We start with a 65-residue minibinder whose two helices lie against the strands and loops of our target, the glycine cleavage H-protein from Aerococcaceae. All the structures and outcomes here are computed, and none comes from an experiment.

Here is the target: MKKGLSTMKRYGNQLWVQVVGPDRYRIGMTDQLQCDAGDISYANIAPLGALDVDDTLVNLEASKAAIEVASPLKGQVVARNEAAETNPGLLDSKNPSDHWLIELSQVDTQAFEALAEEE

And here is the starting design: SETKVERKYRWSREWVSILYKIYARKLKNAKEPKSKKAIRKRSRRVLKKAKKKAKRLKRLVKKEQ

Predicted structure:
Amino acid sequence: MKKGLSTMKRYGNQLWVQVVGPDRYRIGMTDQLQCDAGDISYANIAPLGALDVDDTLVNLEASKAAIEVASPLKGQVVARNEAAETNPGLLDSKNPSDHWLIELSQVDTQAFEALAEEE
Amino acid sequence: SETKVERKYRWSREWVSILYKIYARKLKNAKEPKSKKAIRKRSRRVLKKAKKKAKRLKRLVKKEQ
């Protein structure tokens, strides 16, 4: 089934990346990032617009550490999980619908395919 | 229109502002002196780093102008 391949996650910088539509890549928290951070008290997510590889994707203030997570991909931020900025506890959830961070467009498919297939 | 460096600078200033509010609230809510001490130590380190990044981005914005 071709849709199974399009929903496979790839990984970079302790983030998962998943294709969610044509030229639409959702990025969110891995289990390892959640473990390293502890309980999230605040998140400040990249603004809409251009984002390059290694630009800050999110700033986290959490119980174990303050963490700055860099983007593994270049693209345009077209959606942000704004609910997680008002309710940071969503980022502690194991549900990807809760702990996603941004969605990118204008992503180089080869750059995405170069990301790790396993965490 | 706002350039990428200008956007990064604006966002970095917003994060510094948020961090001040976070640590002020944590200090207000802390009950124990050693908890307050730990919060102040982390706040100094984190704010110093965030302010340094904002200052670096401000210089980059000036270079574009």

Along the binder's first helix, K4 and K8 pair with target D52 and D55, W11 and W15 rest on the surface around target N44, and I22, Y23 and K26 gather near target E61. From the second helix, R42 also reaches E61, V46 sits against target A66, and K53 pairs with target E68. Each new design is made from the best so far, which we call the working design, and compared with it.

We begin with R42G, and the result is a large predicted loss. The binder's arginine forms a salt bridge with target E61, hydrogen-bonds to the backbone of A62 and S63, and leans on A65. Glycine has no side chain to do any of this, and the prediction cannot place the binder reliably.

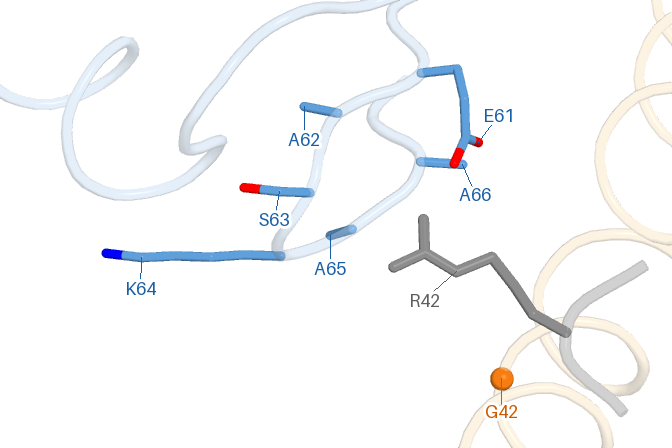
R42G beside target residues E61 to A66, with the old side chain in gray, the new one in orange and the target's residues in blue. Dashes in these pictures mark polar contacts in a single prediction; a bond that most other predictions lack is treated as absent in the text.

Y23F+R42M comes out far behind in the prediction. Phenylalanine lacks the hydroxyl with which binder Y23 hydrogen-bonds to target E61, and methionine lacks the arginine's charge. That glutamate is thus deprived of polar partners on both helices, and no dependable binding arrangement emerges.

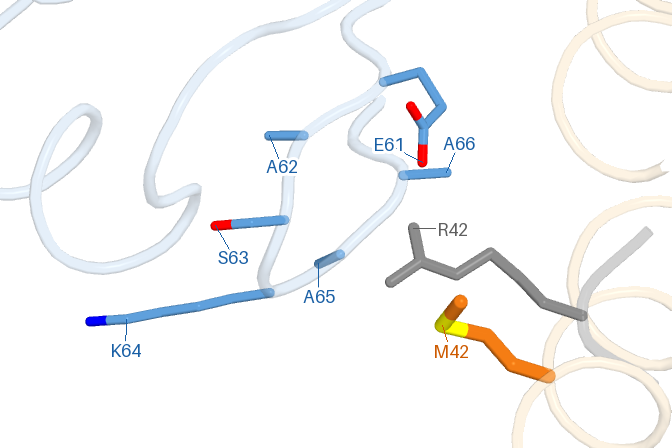
The R42M mutation of this pair, with target residues E61 to A66.

R42M alone is a poorer predicted binder than the start, again with an uncertain placement. Methionine is long and flexible, so length alone apparently cannot replace arginine's charge and hydrogen bonds. The loss is smaller than for the pair, which suggests that the Y23 hydroxyl also contributes, at least once the arginine is gone.

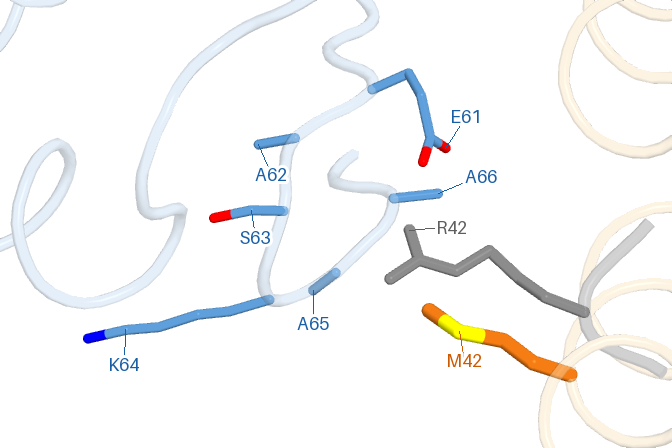
R42M on its own, next to target residues E61 to A66.

Now take I22G, which gives a large predicted gain. The isoleucine lies against target Y42 and E61, whereas the glycine hydrogen-bonds to Y42 through its backbone. Binder W11 gains a hydrogen bond to the backbone of target I45, and W15 picks up packing against target A43 and E61, although R42 gives up its bond to target S63. Removing a bulky side chain may let the helix settle closer to the target's strands. This becomes our working design.

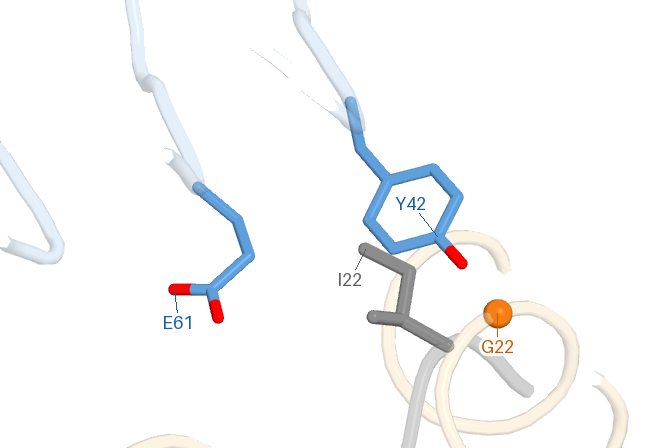
I22G with target Y42 and E61.

With R7K+I18P, predicted affinity decreases sharply, and the binder has no clear position on the target. Binder R7 runs along target P47 and G49 and hydrogen-bonds to the backbone of L48 and A50, while I18 rests on target Y42 and N44. Lysine offers fewer hydrogen bonds, and proline tends to break a helix. Either mutation could be responsible.

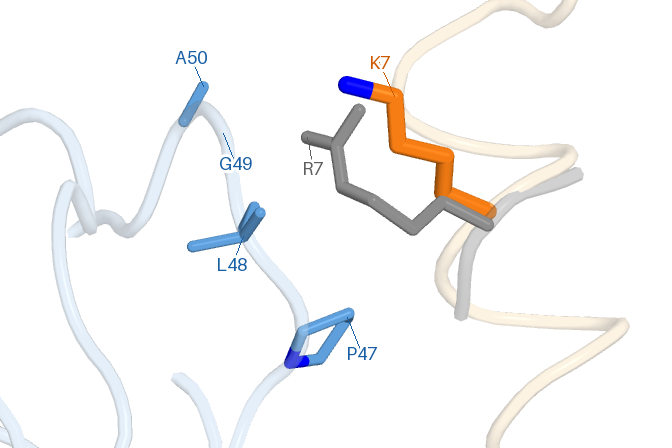
R7K alongside target P47, L48, G49 and A50.

W15Y makes a much poorer predicted binder. The tryptophan spans two target strands, covering Y42 to N44 on one and N59 to E61 on the other. Tyrosine is aromatic too, but its smaller ring probably cannot cover so broad a patch. We get no trustworthy structure in which to check that.

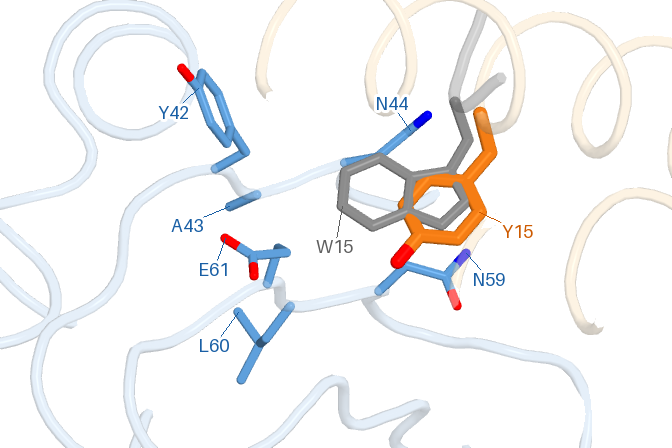
W15Y with target residues Y42 to N44 and N59 to E61.

A50V, in the binder's second helix, comes out ahead in the prediction. Neither the alanine nor the valine keeps any consistent contact with the target, so the interface does not explain the gain. The larger side chain might alter how the binder's own helices pack, but that is a guess. A50V joins I22G in the working design.

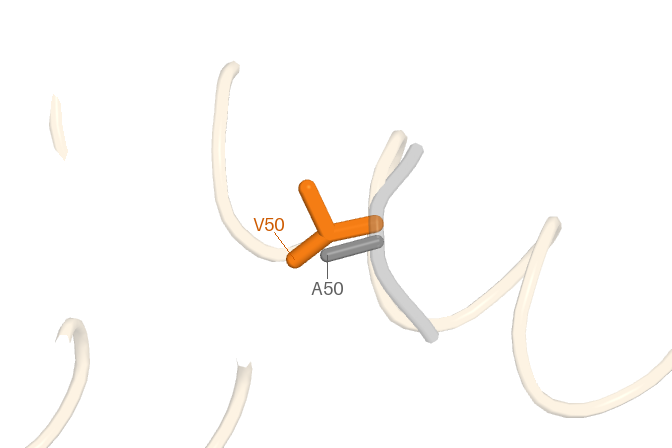
The binder's A50V mutation, with no target residue near enough to be drawn.

Next is K26I, a large predicted loss. In the working design, this lysine hydrogen-bonds to target S41 and lies against Y42. Isoleucine only grazes Y42, and its side chain cannot make a hydrogen bond. The position seems to need reach and a polar tip.

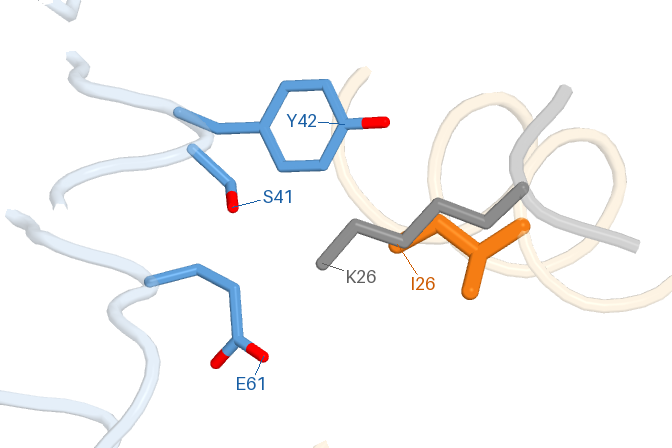
K26I near target S41, Y42 and E61.

R25F+R42L falls far behind in the prediction and yields no settled complex. Binder R25 merely brushes target Y42, while R42 pairs with target E61 and bonds to the backbone of A62 and A65. Leucine cannot make those polar contacts. The earlier designs make R42L the likelier culprit, though we never see R25F alone.

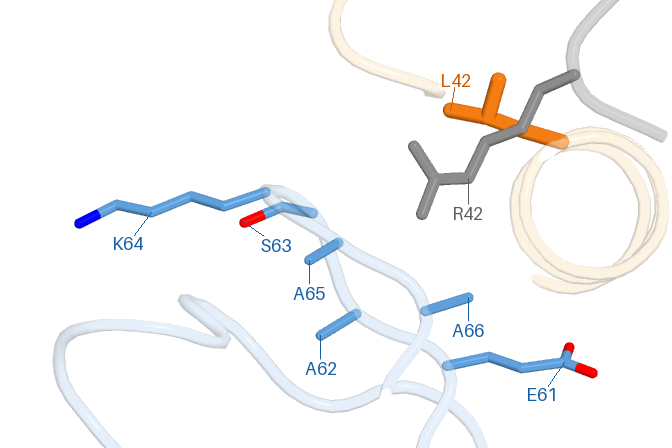
R42L with target residues E61 to A66.

For K53I, predicted affinity decreases steeply. The lysine hydrogen-bonds to target T56 and forms a salt bridge with E68, and isoleucine makes no lasting contact with the target. A short hydrophobic side chain presumably leaves this part of the second helix without its tether.

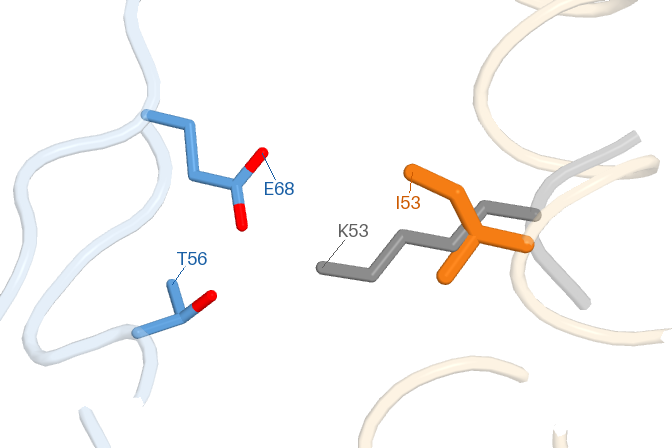
K53I with target T56 and E68.

Y23R gives a predicted loss. You might expect arginine to pair with target E61, which the tyrosine both packs against and hydrogen-bonds to, but it finds no stable partner. The interface shifts as well. Binder W15 trades target A43 for A66, I18 meets target E61, and K26 bonds to the backbone of target A62, while R7 and W11 lose their bonds to the target backbone at A50 and I45. Complementary charge appears to be no substitute for the tyrosine's fit.

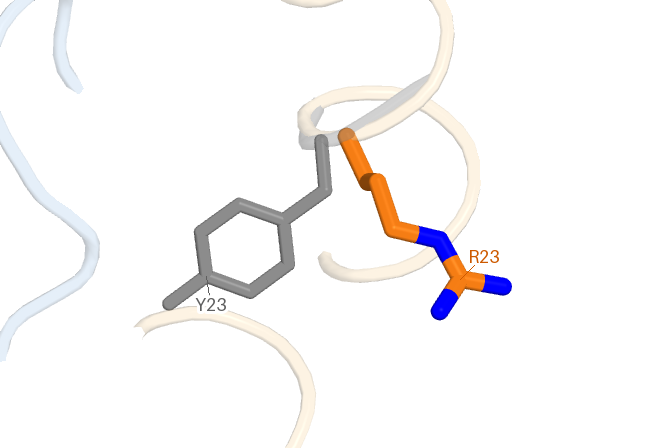
Y23R, with the old binder overlaid on the new pose and no target residue close enough to draw.

Then comes R42P, a far poorer predicted binder. The arginine's hold on target E61, A62 and A65 disappears, and the proline sits against target Y42 instead. Binder L19 and R40 also move onto that tyrosine, while G22 loses its bond to it and Y23 leaves target E61. Losing the arginine, perhaps along with a distorted helix, seems to rearrange this end of the interface.

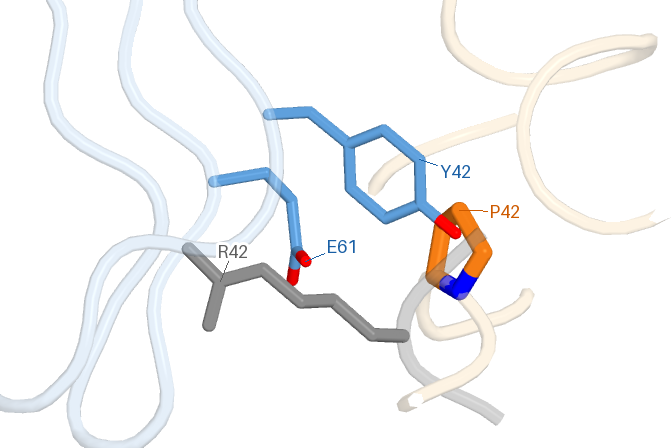
R42P with target Y42 and E61, the old binder superimposed on the new pose.

K26M+V50P brings a large predicted loss. Methionine keeps the packing against target Y42 but not the hydrogen bond to S41. Proline at binder position 50 stays clear of the target, as valine does, yet it may kink the second helix. Binder Y23 and R42 also lose their packing against target E61 and A65, respectively. We cannot separate the effects of the two mutations.

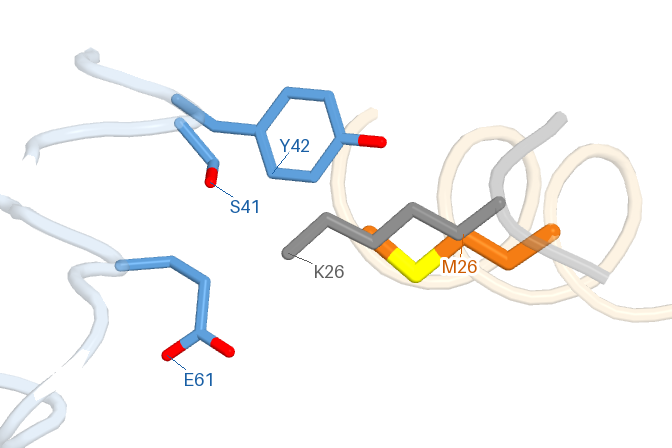
K26M beside target S41, Y42 and E61.

With K53R, the design comes out far behind in the prediction. Arginine retains both the hydrogen bond to target T56 and the salt bridge with E68, so the contacts leave this result unexplained. Keeping the charge and the partners does not guarantee keeping the predicted affinity.

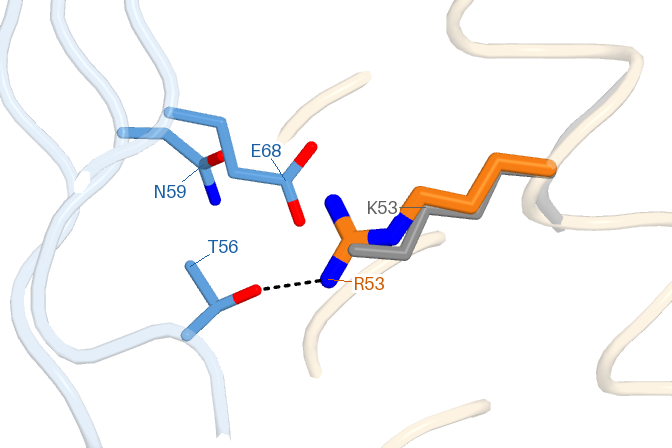
K53R with target T56, N59 and E68.

Now consider K4N+W11F, where predicted affinity increases. Binder K4 forms salt bridges with target D52 and D55, whereas asparagine only skims target A50. Phenylalanine preserves the tryptophan's packing against target N44 to P47 and T56, without its hydrogen bonds to N44 and I45. Those polar contacts therefore look dispensable in this combination, although we cannot say which mutation supplies the gain. Both enter the working design.

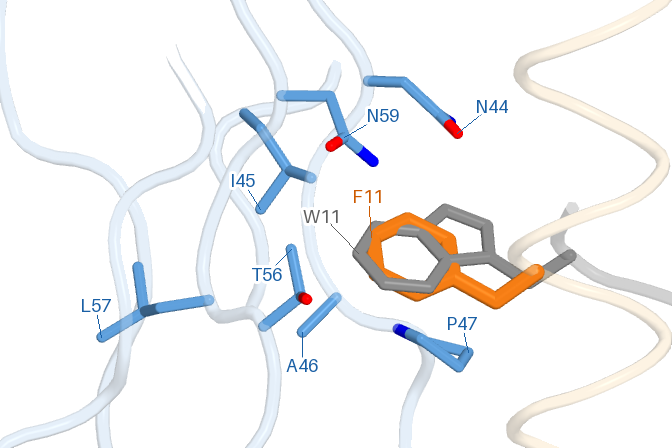
W11F among target residues N44 to P47, T56, L57 and N59.

F11Y+R25M leaves predicted affinity about the same. Tyrosine covers the same patch as phenylalanine and adds hydrogen bonds to target N59 and the backbone of N44 and A46. Methionine, like the arginine before it, hardly meets target Y42, and binder K8 loses its packing against target D55. The new bonds may only repay the cost of taking polar groups out of water, or the two mutations may offset each other. We keep the working design as it is.

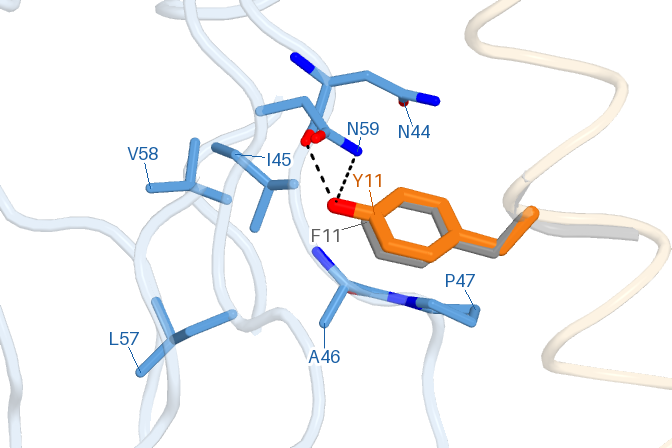
F11Y with target residues N44 to P47 and L57 to N59.

The best design overall is K4N+W11F+I22G+A50V. It is a far better predicted binder than the start, and its interface is modelled with confidence.

Here is its sequence: SETNVERKYRFSREWVSILYKGYARKLKNAKEPKSKKAIRKRSRRVLKKVKKKAKRLKRLVKKEQ

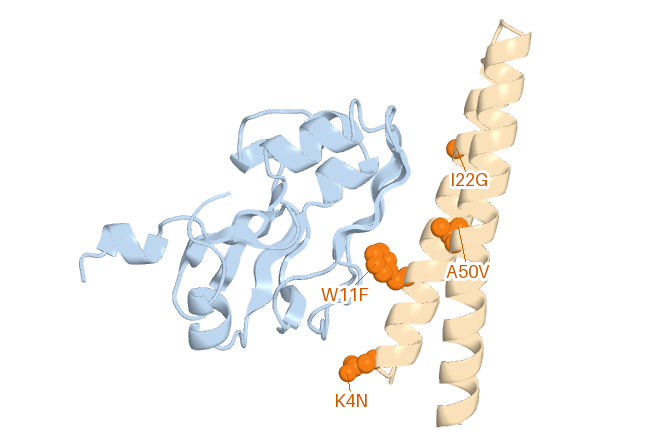
The whole final complex, with the target in pale blue, the binder in pale orange and the side chains that differ from the start as orange spheres.

So what does this target want from a binder? On the first helix, the predictions favor an aromatic ring at position 11 over target N44 to P47, with phenylalanine sufficient, and the breadth of tryptophan at 15. They strongly favor glycine over isoleucine at 22, where the binder's backbone meets target Y42.

Around target E61 and S41, they favor polar partners on the binder: tyrosine at 23, lysine at 26 and arginine at 42, which also grips the backbone of the neighboring target loop. Further along the second helix, they prefer valine to alanine at 50, and lysine specifically at 53, facing target T56 and E68. They argue against replacing these charged contacts with hydrophobic side chains, and against proline in either helix, although each proline here comes with another mutation or a lost contact. Even conservative swaps call for care, since W15Y and K53R each bring a large predicted loss.